Changes to a nanobody directed at an Actinomycetes DUF1036 domain-containing protein

The nanobody covered a largely polar surface on the DUF1036 domain-containing protein from Actinomycetes, formed by three strand segments and adjoining loops. All structures and binding effects described here came from computation, and none was measured.

Target: MGLYFQNSTSGTVWVAYAYSNSDCSSEGDPWSKKGWFQVAPSTEVKVRSGPVNGAKYFFFAENQDRSRSWSGEFTTQLPDRAFDWCWTTGSSDSRLLGMRKIIAPVTSIDHTINLT

Starting nanobody: EVQLLESGGGLVQPGGSLRLSCAASGRTFGIRHMGWFRQAPGKGREFVATISLSVGATYYGDSVKGRFTISRDNSKNTAYLQMNSLRAEDTAVYYCAALDGGSGTLRSPDTFNYWGQGTQVTVSS

Here is the predicted structure of the unmutated complex.
């Protein structure tokens, strides 16, 4: 059970994702963001354990040289280092990047994002 | 627990074809990937092919790409390896493998949780 990223490209991809976290409500937004997960070619990485039925997540991913990205409309600050922050947290060394929304099917206990 | 049973091995001439089957039984609902590895005498296990059960992606070892095709039938919990244009260097014991969770490269035998007993493939004139 969990949220998985599978890399079907020929190069390494780095992933950040966001998940619901009520501990972040005092910061004005009940979401956390976490990264970076290294996903080598032909590799699957579990970024979150447990059932994901009907849950919402967000993600941003980019290849090693940043020539390609998997992005969306939900912008947040993401640093060039490991992090596990509330959604509204930022830093002077962050980029403002757009995350893509994921909605896991209500019928499935796990969900896979295939990076192609 | 998951048990894997390979079949379809045998003796074949160079240029010939074989189709291997791997039937999975037991608690198969958690399996995320199935694959094939092979071991020739005096060598380690070599990656042959993997199929992702969730997204359908397939991966092949460089030595078999273009000649072998991995597939599966979910209704039978069975994975298949169609081996065409066989060569003497394809001679090996072929092992089915399955992964039911975790993270890892799909090309490494260390990633896989379950293994079959193997089926011999011999390519000789």
């Amino acid at each position: 059970m969990g949220l998985y990223f599978q890399n079907s490209t020929s190069g390494t991809v780095w992933v950040a994702y966001a998940y619901s976290n009520s501990d972040c409500s005092s910061e004005g937004d009940p979401w956390s963001k976490k990264g970076w997960f290294q996903v080598a070619p032909s590799t699957e990485v579990k970024v979150r354990s447990g059932p994901v039925n009907g849950a919402k997540y967000f993600f941003f991913a980019e290849n090693q040289d940043r020539s390609r990205s998997w992005s969306g409309e939900f912008t947040t600050q993401l640093p060039d280092r490991a992090f596990d922050w509330c959604w509204t947290t930022g830093s002077s060394d962050s980029r403002l990047l757009g995350m893509r929304k994921i909605i896991a099917p209500v019928t499935s206990i796990d969900h896979t994002i295939n990076l192609t | 627990e998951v048990q894997l049973l390979e079949s379809g091995g045998g003796l074949v001439q160079p240029g010939g074809s074989l189709r291997l089957s791997c039937a999975a039984s037991g608690r198969t609902f958690g399996i995320r990937h199935m694959g094939w590895f092979r071991q020739a005498p005096g060598k380690g296990r070599e990656f042959v092919a993997t199929i992702s059960l969730s997204v359908g992606a397939t991966y092949y070892g460089d030595s078999v790409k273009g000649r072998f095709t991995i597939s599966r039938d979910n209704s039978k919990n069975t994975a298949y390896l169609q081996m065409n244009s066989l060569r003497a260097e394809d001679t090996a014991v072929y092992y089915c493998a399955a992964l039911d969770g975790g993270s890892g490269t799909l090309r490494s035998p260390d990633t896989f949780n379950y293994w079959g007993q193997g089926t011999q493939v011999t390519v000789s004139s």

Numbering ran sequentially along each chain, without an antibody scheme. In the starting model, CDR1 reached target Tyr4, Glu44, Asp110 and Thr112, CDR2 lay over Gln6, Ser8, Ser42, Thr112 and Asn114, and CDR3 followed the segment from Ser42 to Lys46. Every change was in the nanobody, and each mutant was compared with its parent, the best design so far.

(1) Y59F, S103E and G104D altered CDR2 and CDR3. Tyr59 had hydrogen-bonded to target Gln6 and Ser8, Ser103 to the backbone of target Lys46, and Gly104, backbone to backbone, with target Glu44. The combination was predicted to destabilize the complex greatly. No reliable binding mode emerged. Removing the tyrosine hydroxyl and adding two carboxylates near target Glu44 were both plausible causes.

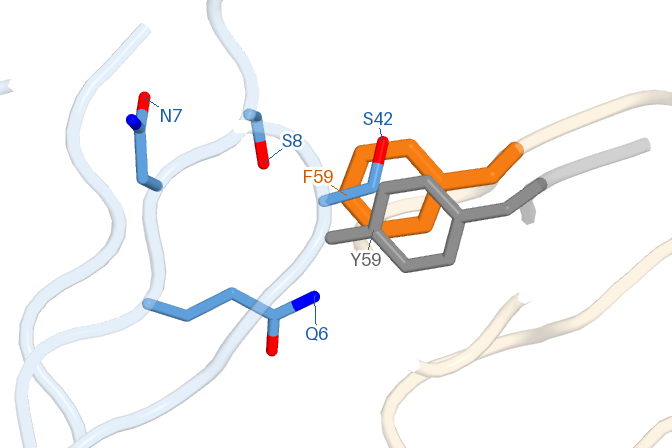
Y59F beside target Gln6, Asn7, Ser8 and Ser42, with the old side chain gray, the new one orange and target residues blue. In every panel, a dashed line is a polar contact in that particular model; the text counts only contacts that most of the models share.

(2) S103V, G104D and L106V replaced the CDR3 residues that bonded to target Lys46, Glu44 and Ser42, respectively; Leu106 had also rested against target Gln6. Severe destabilization was predicted, and the nanobody could not be placed with confidence. Together, the changes may have distorted the loop's pairing with the target strand.

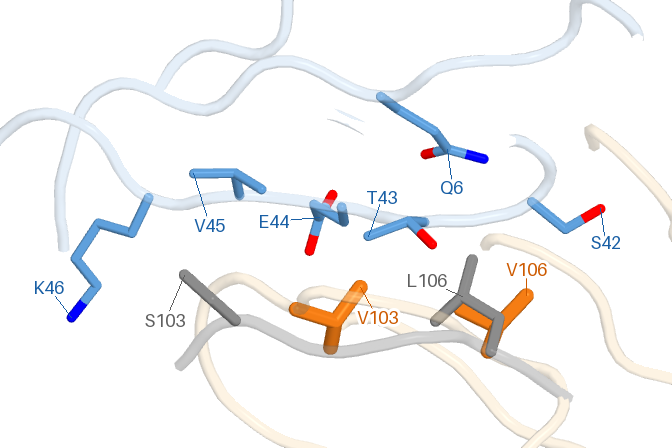
S103V and L106V, overlaid on the parent's pose, with target Gln6 and Ser42 through Lys46.

(3) S54R and V55T lay in CDR2, where Ser54 had hydrogen-bonded to target Thr112 and Val55 had packed against target Thr112 and Asn114. The pair was predicted to stabilize the complex greatly and entered the parent. Arg54 formed a salt bridge with target Asp110, while Thr55 kept valine's packing and added a hydrogen bond to target Gln6. Nanobody His33 also bonded to Gln6, and Tyr59 ceased to. Charge pairing and a hydroxyl on a valine-shaped side chain probably suited this polar patch, although their shares were not separated.

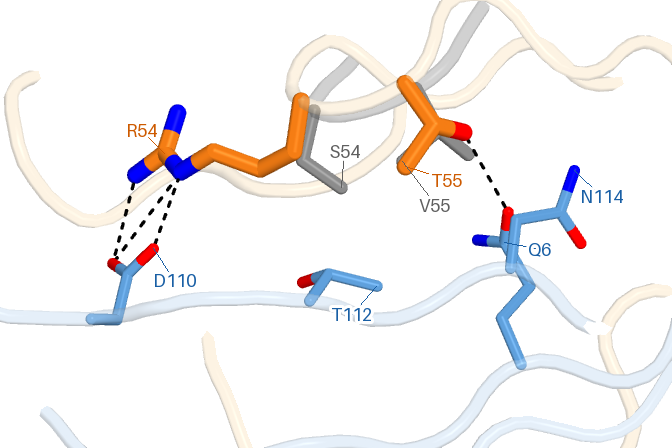
S54R and V55T with target Gln6, Asp110, Thr112 and Asn114.

(4) S52D, R54A and L106F replaced a serine that grazed target Gln6, the arginine paired with target Asp110, and the leucine on target Ser42. This mutant was predicted to destabilize the complex strongly and gave no dependable model. Trading a positive charge for a negative one near an acidic surface may have contributed.

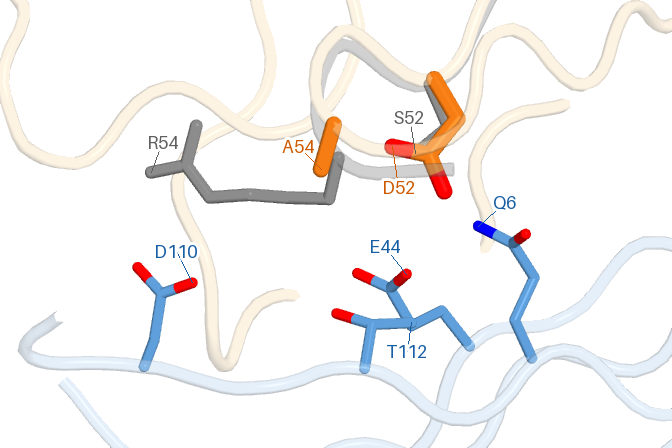
R54A and S52D, overlaid on the parent's pose, with target Gln6, Glu44, Asp110 and Thr112.

(5) A57L and G102K enlarged two small residues. Ala57 had lightly contacted target Gln6, Ser8 and Asn114, and Gly102 had brushed target Tyr4, Glu44 and Lys46. The changes were predicted to destabilize the complex. Leu57 packed against Gln6, but Lys102 found no lasting partner. Nanobody His33 and Thr55 lost their bonds to Gln6, and Thr55 left Asn114. New bonds from Tyr59 and the Gly101 backbone apparently did not compensate.

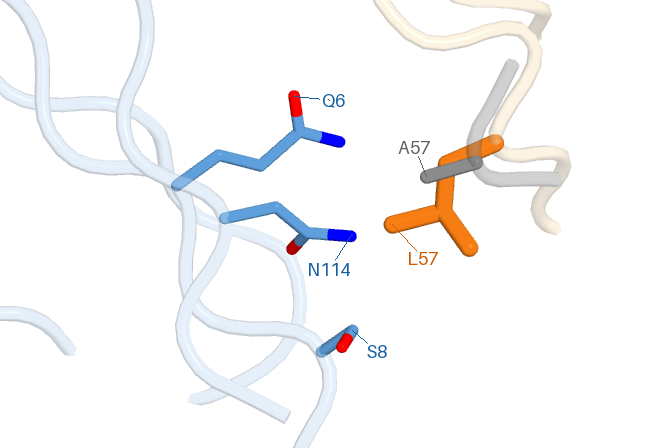
A57L with target Gln6, Ser8 and Asn114.

(6) T105N replaced a CDR3 threonine that hydrogen-bonded to the backbone of target Ser42. Predicted stability was essentially unchanged, and the parent was kept. Asn105 only skimmed target Pro41, Ser42 and Thr43. Nanobody Arg32 lost its links to target Asp110 and Thr112, while Tyr59 and Leu106 took over from His33 at target Gln6. These shifts may have balanced out.

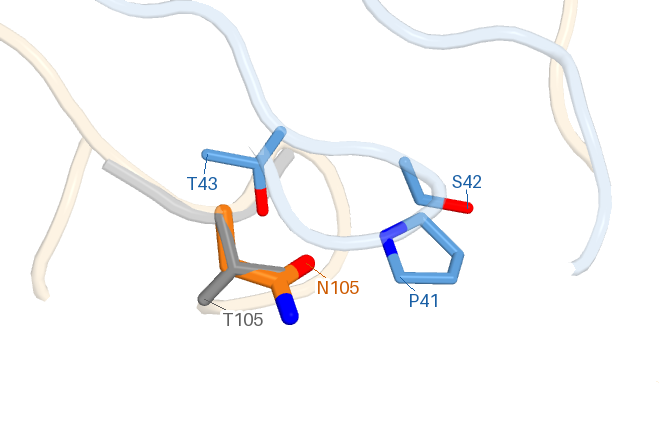
T105N with target Pro41, Ser42 and Thr43.

(7) G104I put a branched side chain on the glycine whose backbone paired with target Glu44. This change alone was predicted to destabilize the complex greatly, leaving no credible docked arrangement. Glycine probably allowed a close approach or a backbone conformation that larger residues accommodated poorly.

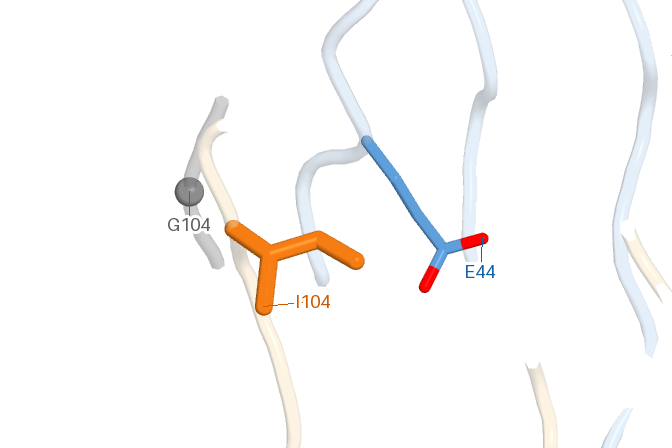
G104I beside target Glu44.

(8) Y59Q, G104H and R107L were combined. Tyr59 had bonded to target Ser8 and packed on Ser42, Gly104 had paired with target Glu44, and Arg107 had bonded to target Ser42. A large destabilization was predicted. Gln59 bonded to Ser42 instead of Ser8, His104 retained the backbone pairing, and Leu107 kept only packing. Nanobody His33, Thr55 and Thr105 also lost hydrogen bonds, suggesting a broadly weakened polar network.

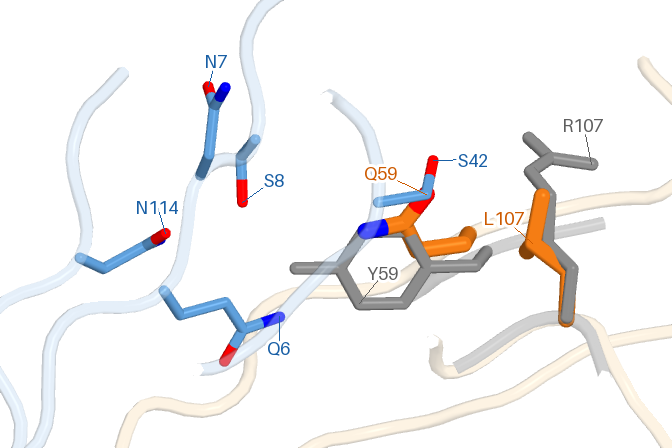
Y59Q and R107L with target Gln6, Asn7, Ser8, Ser42 and Asn114.

(9) R54L exchanged the arginine salt-bridged to target Asp110 for a hydrocarbon side chain. The single change was predicted to destabilize the complex strongly. Leu54 made only glancing contact with target Asp110 and Thr112, and neighboring Thr55 lost its packing on target Asn114. Arginine's charge and reach thus appeared central to holding CDR2 in place.

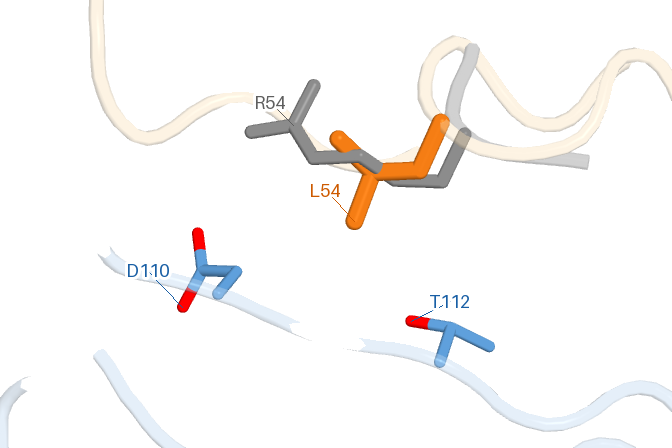
R54L with target Asp110 and Thr112.

(10) F29N and S103N involved CDR1 and CDR3. Phe29 had packed against target Ile109, and Ser103 had touched target Val45 and bonded to the Lys46 backbone. Together they were predicted to destabilize the complex. Asn103 preserved both interactions, whereas Asn29 had no persistent contact, so the lost aromatic packing was the likelier cause in this parent.

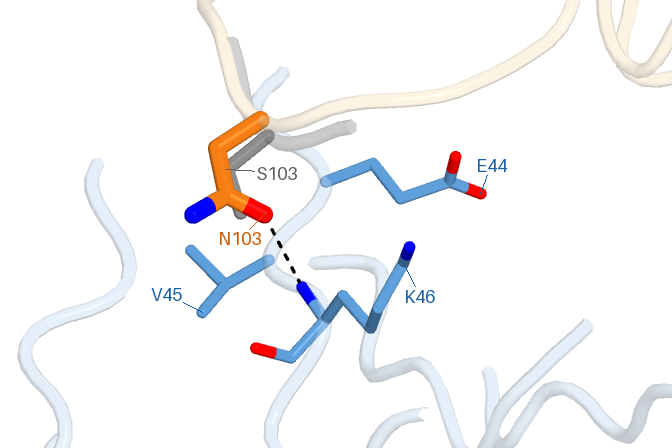
S103N with target Glu44, Val45 and Lys46.

(11) R32V, R54K and T105V altered all three CDRs. Arg32 had formed salt bridges with target Glu44 and Asp110 and contacted Tyr4 and Thr112. Arg54 had shared Asp110, and Thr105 had bonded to the target Ser42 backbone. The mutant was predicted to destabilize the complex severely, and its placement was uncertain. Valine could not reproduce Arg32's charge pairs, a likely cost, but lysine's adequacy at position 54 remained unresolved.

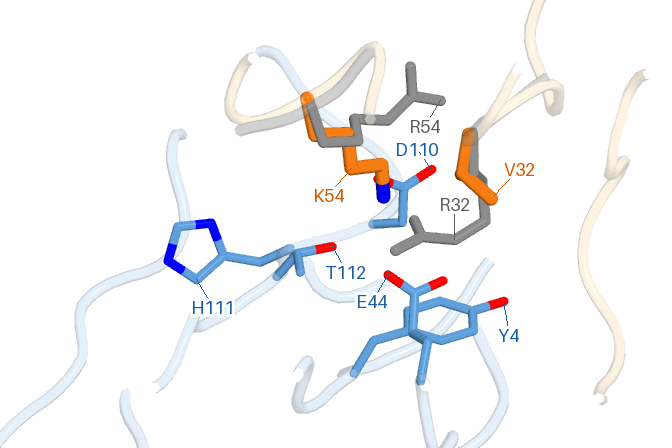
R32V and R54K, overlaid on the parent's pose, with target Tyr4, Glu44, Asp110, His111 and Thr112.

(12) S52N and S103L replaced one serine at the edge of target Gln6 and another that touched target Val45 and bonded to the Lys46 backbone. Strong destabilization was predicted, with no trustworthy binding geometry. Leucine offered no side-chain hydrogen bond, although crowding by Asn52 could also have mattered.

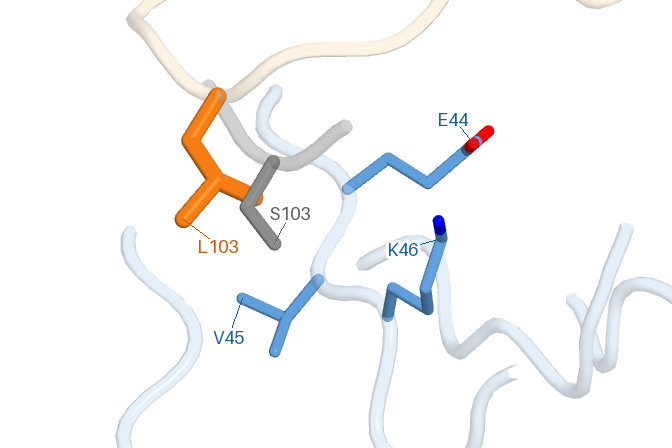
S103L beside target Glu44, Val45 and Lys46.

(13) R54Q and S103L replaced the nanobody's partners for target Asp110 and the Lys46 backbone. They were predicted to destabilize the complex greatly, and no convincing model resulted. Neutral glutamine could not form a salt bridge, so CDR2 and CDR3 may each have lost an anchor.

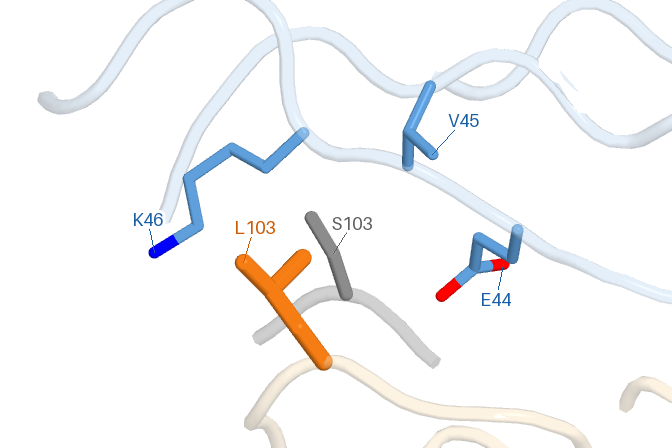
S103L with the target segment Glu44, Val45 and Lys46.

(14) L99W enlarged a CDR3 residue that had no consistent target contact. The change was predicted to stabilize the complex, and this mutant became the parent. Trp99 packed against target Glu44, and the nanobody Gly102 backbone gained hydrogen bonds to target Glu44 and Lys46. The indole probably filled spare space and settled the loop against the strand, outweighing bonds lost by nanobody His33 and Arg107.

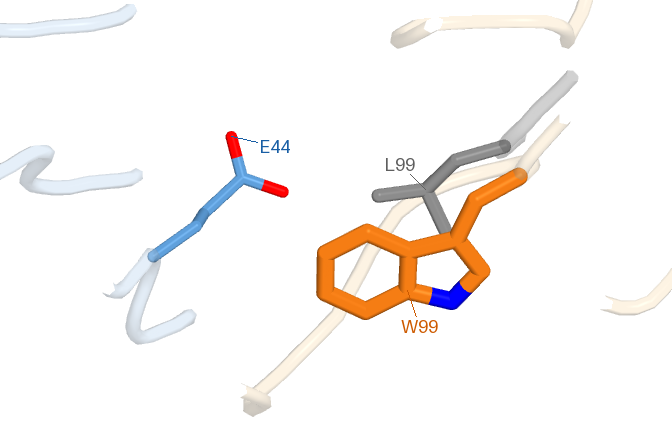
L99W beside target Glu44.

(15) F29D and T105A replaced a phenylalanine without regular target contact in this parent and the threonine bonded to the target Ser42 backbone. The pair was predicted to leave stability about the same and was not adopted. Asp29 remained unengaged, and Ala105 grazed target Ser42 and Thr43. Nanobody Arg107 regained its bond to Ser42 and Leu106 reached Thr43, perhaps offsetting the missing hydroxyl.

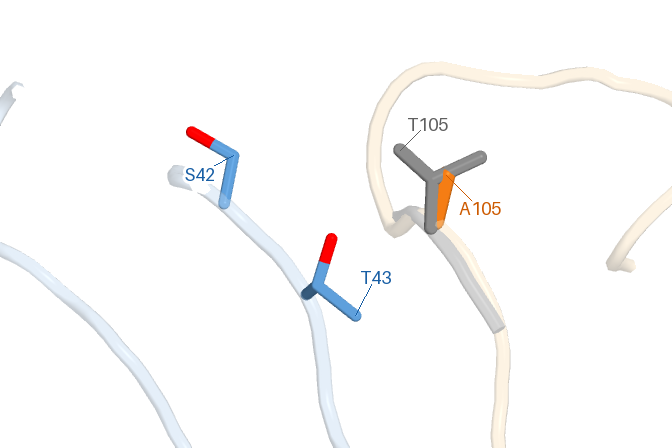
T105A with target Ser42 and Thr43.

(16) R54G and L106I changed the arginine paired with target Asp110 and the leucine that packed and backbone-bonded with target Ser42. They were predicted to destabilize the complex greatly. Ile106 kept leucine's contacts and added target Thr43, but Gly54 lost hold of the target, and nanobody Gly102 lost its bond to target Lys46. As with R54L, the missing salt bridge was the probable cause.

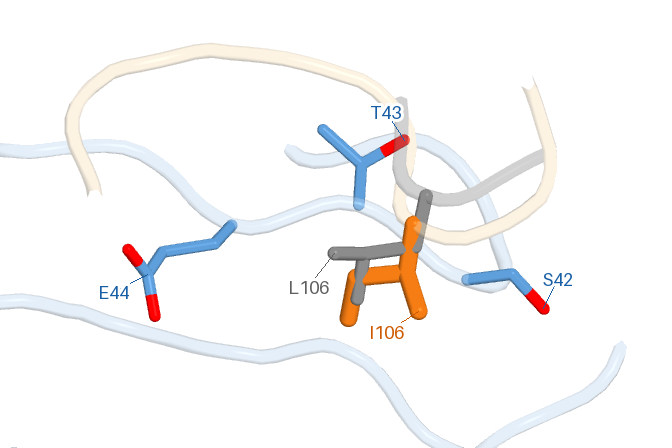
L106I with target Ser42, Thr43 and Glu44.

(17) S103N, by itself, replaced the serine bonded to the backbone of target Lys46. No appreciable change in stability was predicted, so the parent stood. Asn103 made the same bond, suggesting that either small polar side chain could serve.

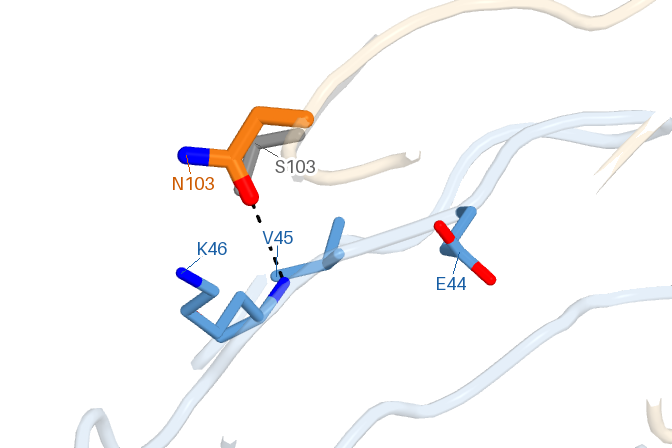
S103N next to target Glu44, Val45 and Lys46.

(18) S103N, T105N and S108E lay in CDR3. Ser103 and Thr105 had bonded to the backbones of target Lys46 and Ser42, respectively, while Ser108 had no sustained contact. The three together were predicted to stabilize the complex and were retained. Asn103 kept its bond and packed on target Val45, Asn105 packed on target Thr43, and nanobody Arg107 again bonded to Ser42. Glu108 found no steady partner on the target. Each asparagine had been neutral alone, Asn105 in an earlier parent, so the gain may have reflected their combination or an indirect effect of Glu108.

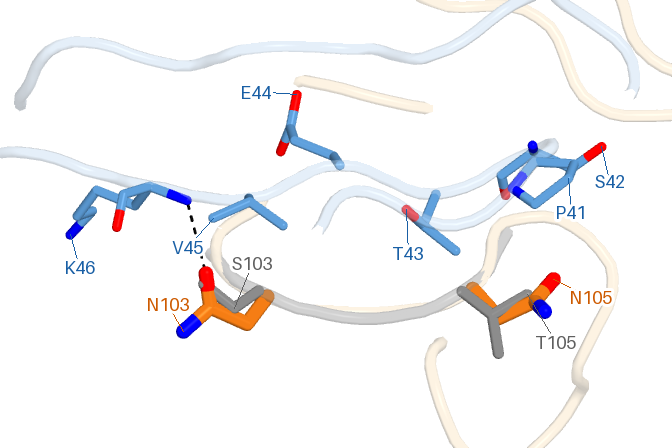
S103N and T105N with target Pro41 through Lys46.

Mutant 18 was the best design overall, carrying S54R, V55T, L99W, S103N, T105N and S108E. Its interface was modelled with confidence, and its complex was predicted to be far more stable than the starting one.

Final nanobody: EVQLLESGGGLVQPGGSLRLSCAASGRTFGIRHMGWFRQAPGKGREFVATISLRTGATYYGDSVKGRFTISRDNSKNTAYLQMNSLRAEDTAVYYCAAWDGGNGNLREPDTFNYWGQGTQVTVSS

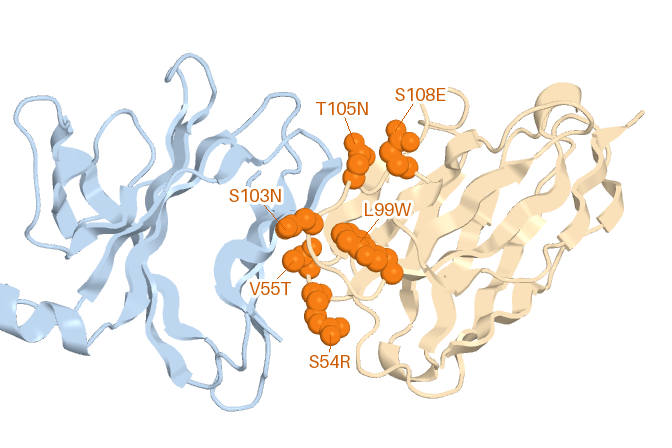
The final complex, with the target pale blue, the nanobody pale orange and side chains differing from the start as orange spheres.

The predictions favored a binder that met the target's acidic residues with long, positive side chains: Arg54 at Asp110, and Arg32 spanning Glu44 and Asp110. Support was most direct for Arg54, since Arg32 was never changed alone. Along target Ser42 to Lys46, they favored backbone pairing through nanobody Gly102, Gly104 and Leu106, with serine or asparagine at 103 and tryptophan at 99 against target Glu44. Around target Gln6 and Ser8, the best model used the hydroxyl-bearing Ser52, Thr55 and Tyr59, while Arg107 bonded to target Ser42. Nanobody position 105 appeared more tolerant.

The changes to avoid, by these predictions, were loss of Arg54 and bulk at Gly104. Acidic or hydrophobic residues at 103, aspartate at 104, and enlargement of nanobody residues 52, 57 or 102 also accompanied predicted destabilization, but only in mutants with several changes.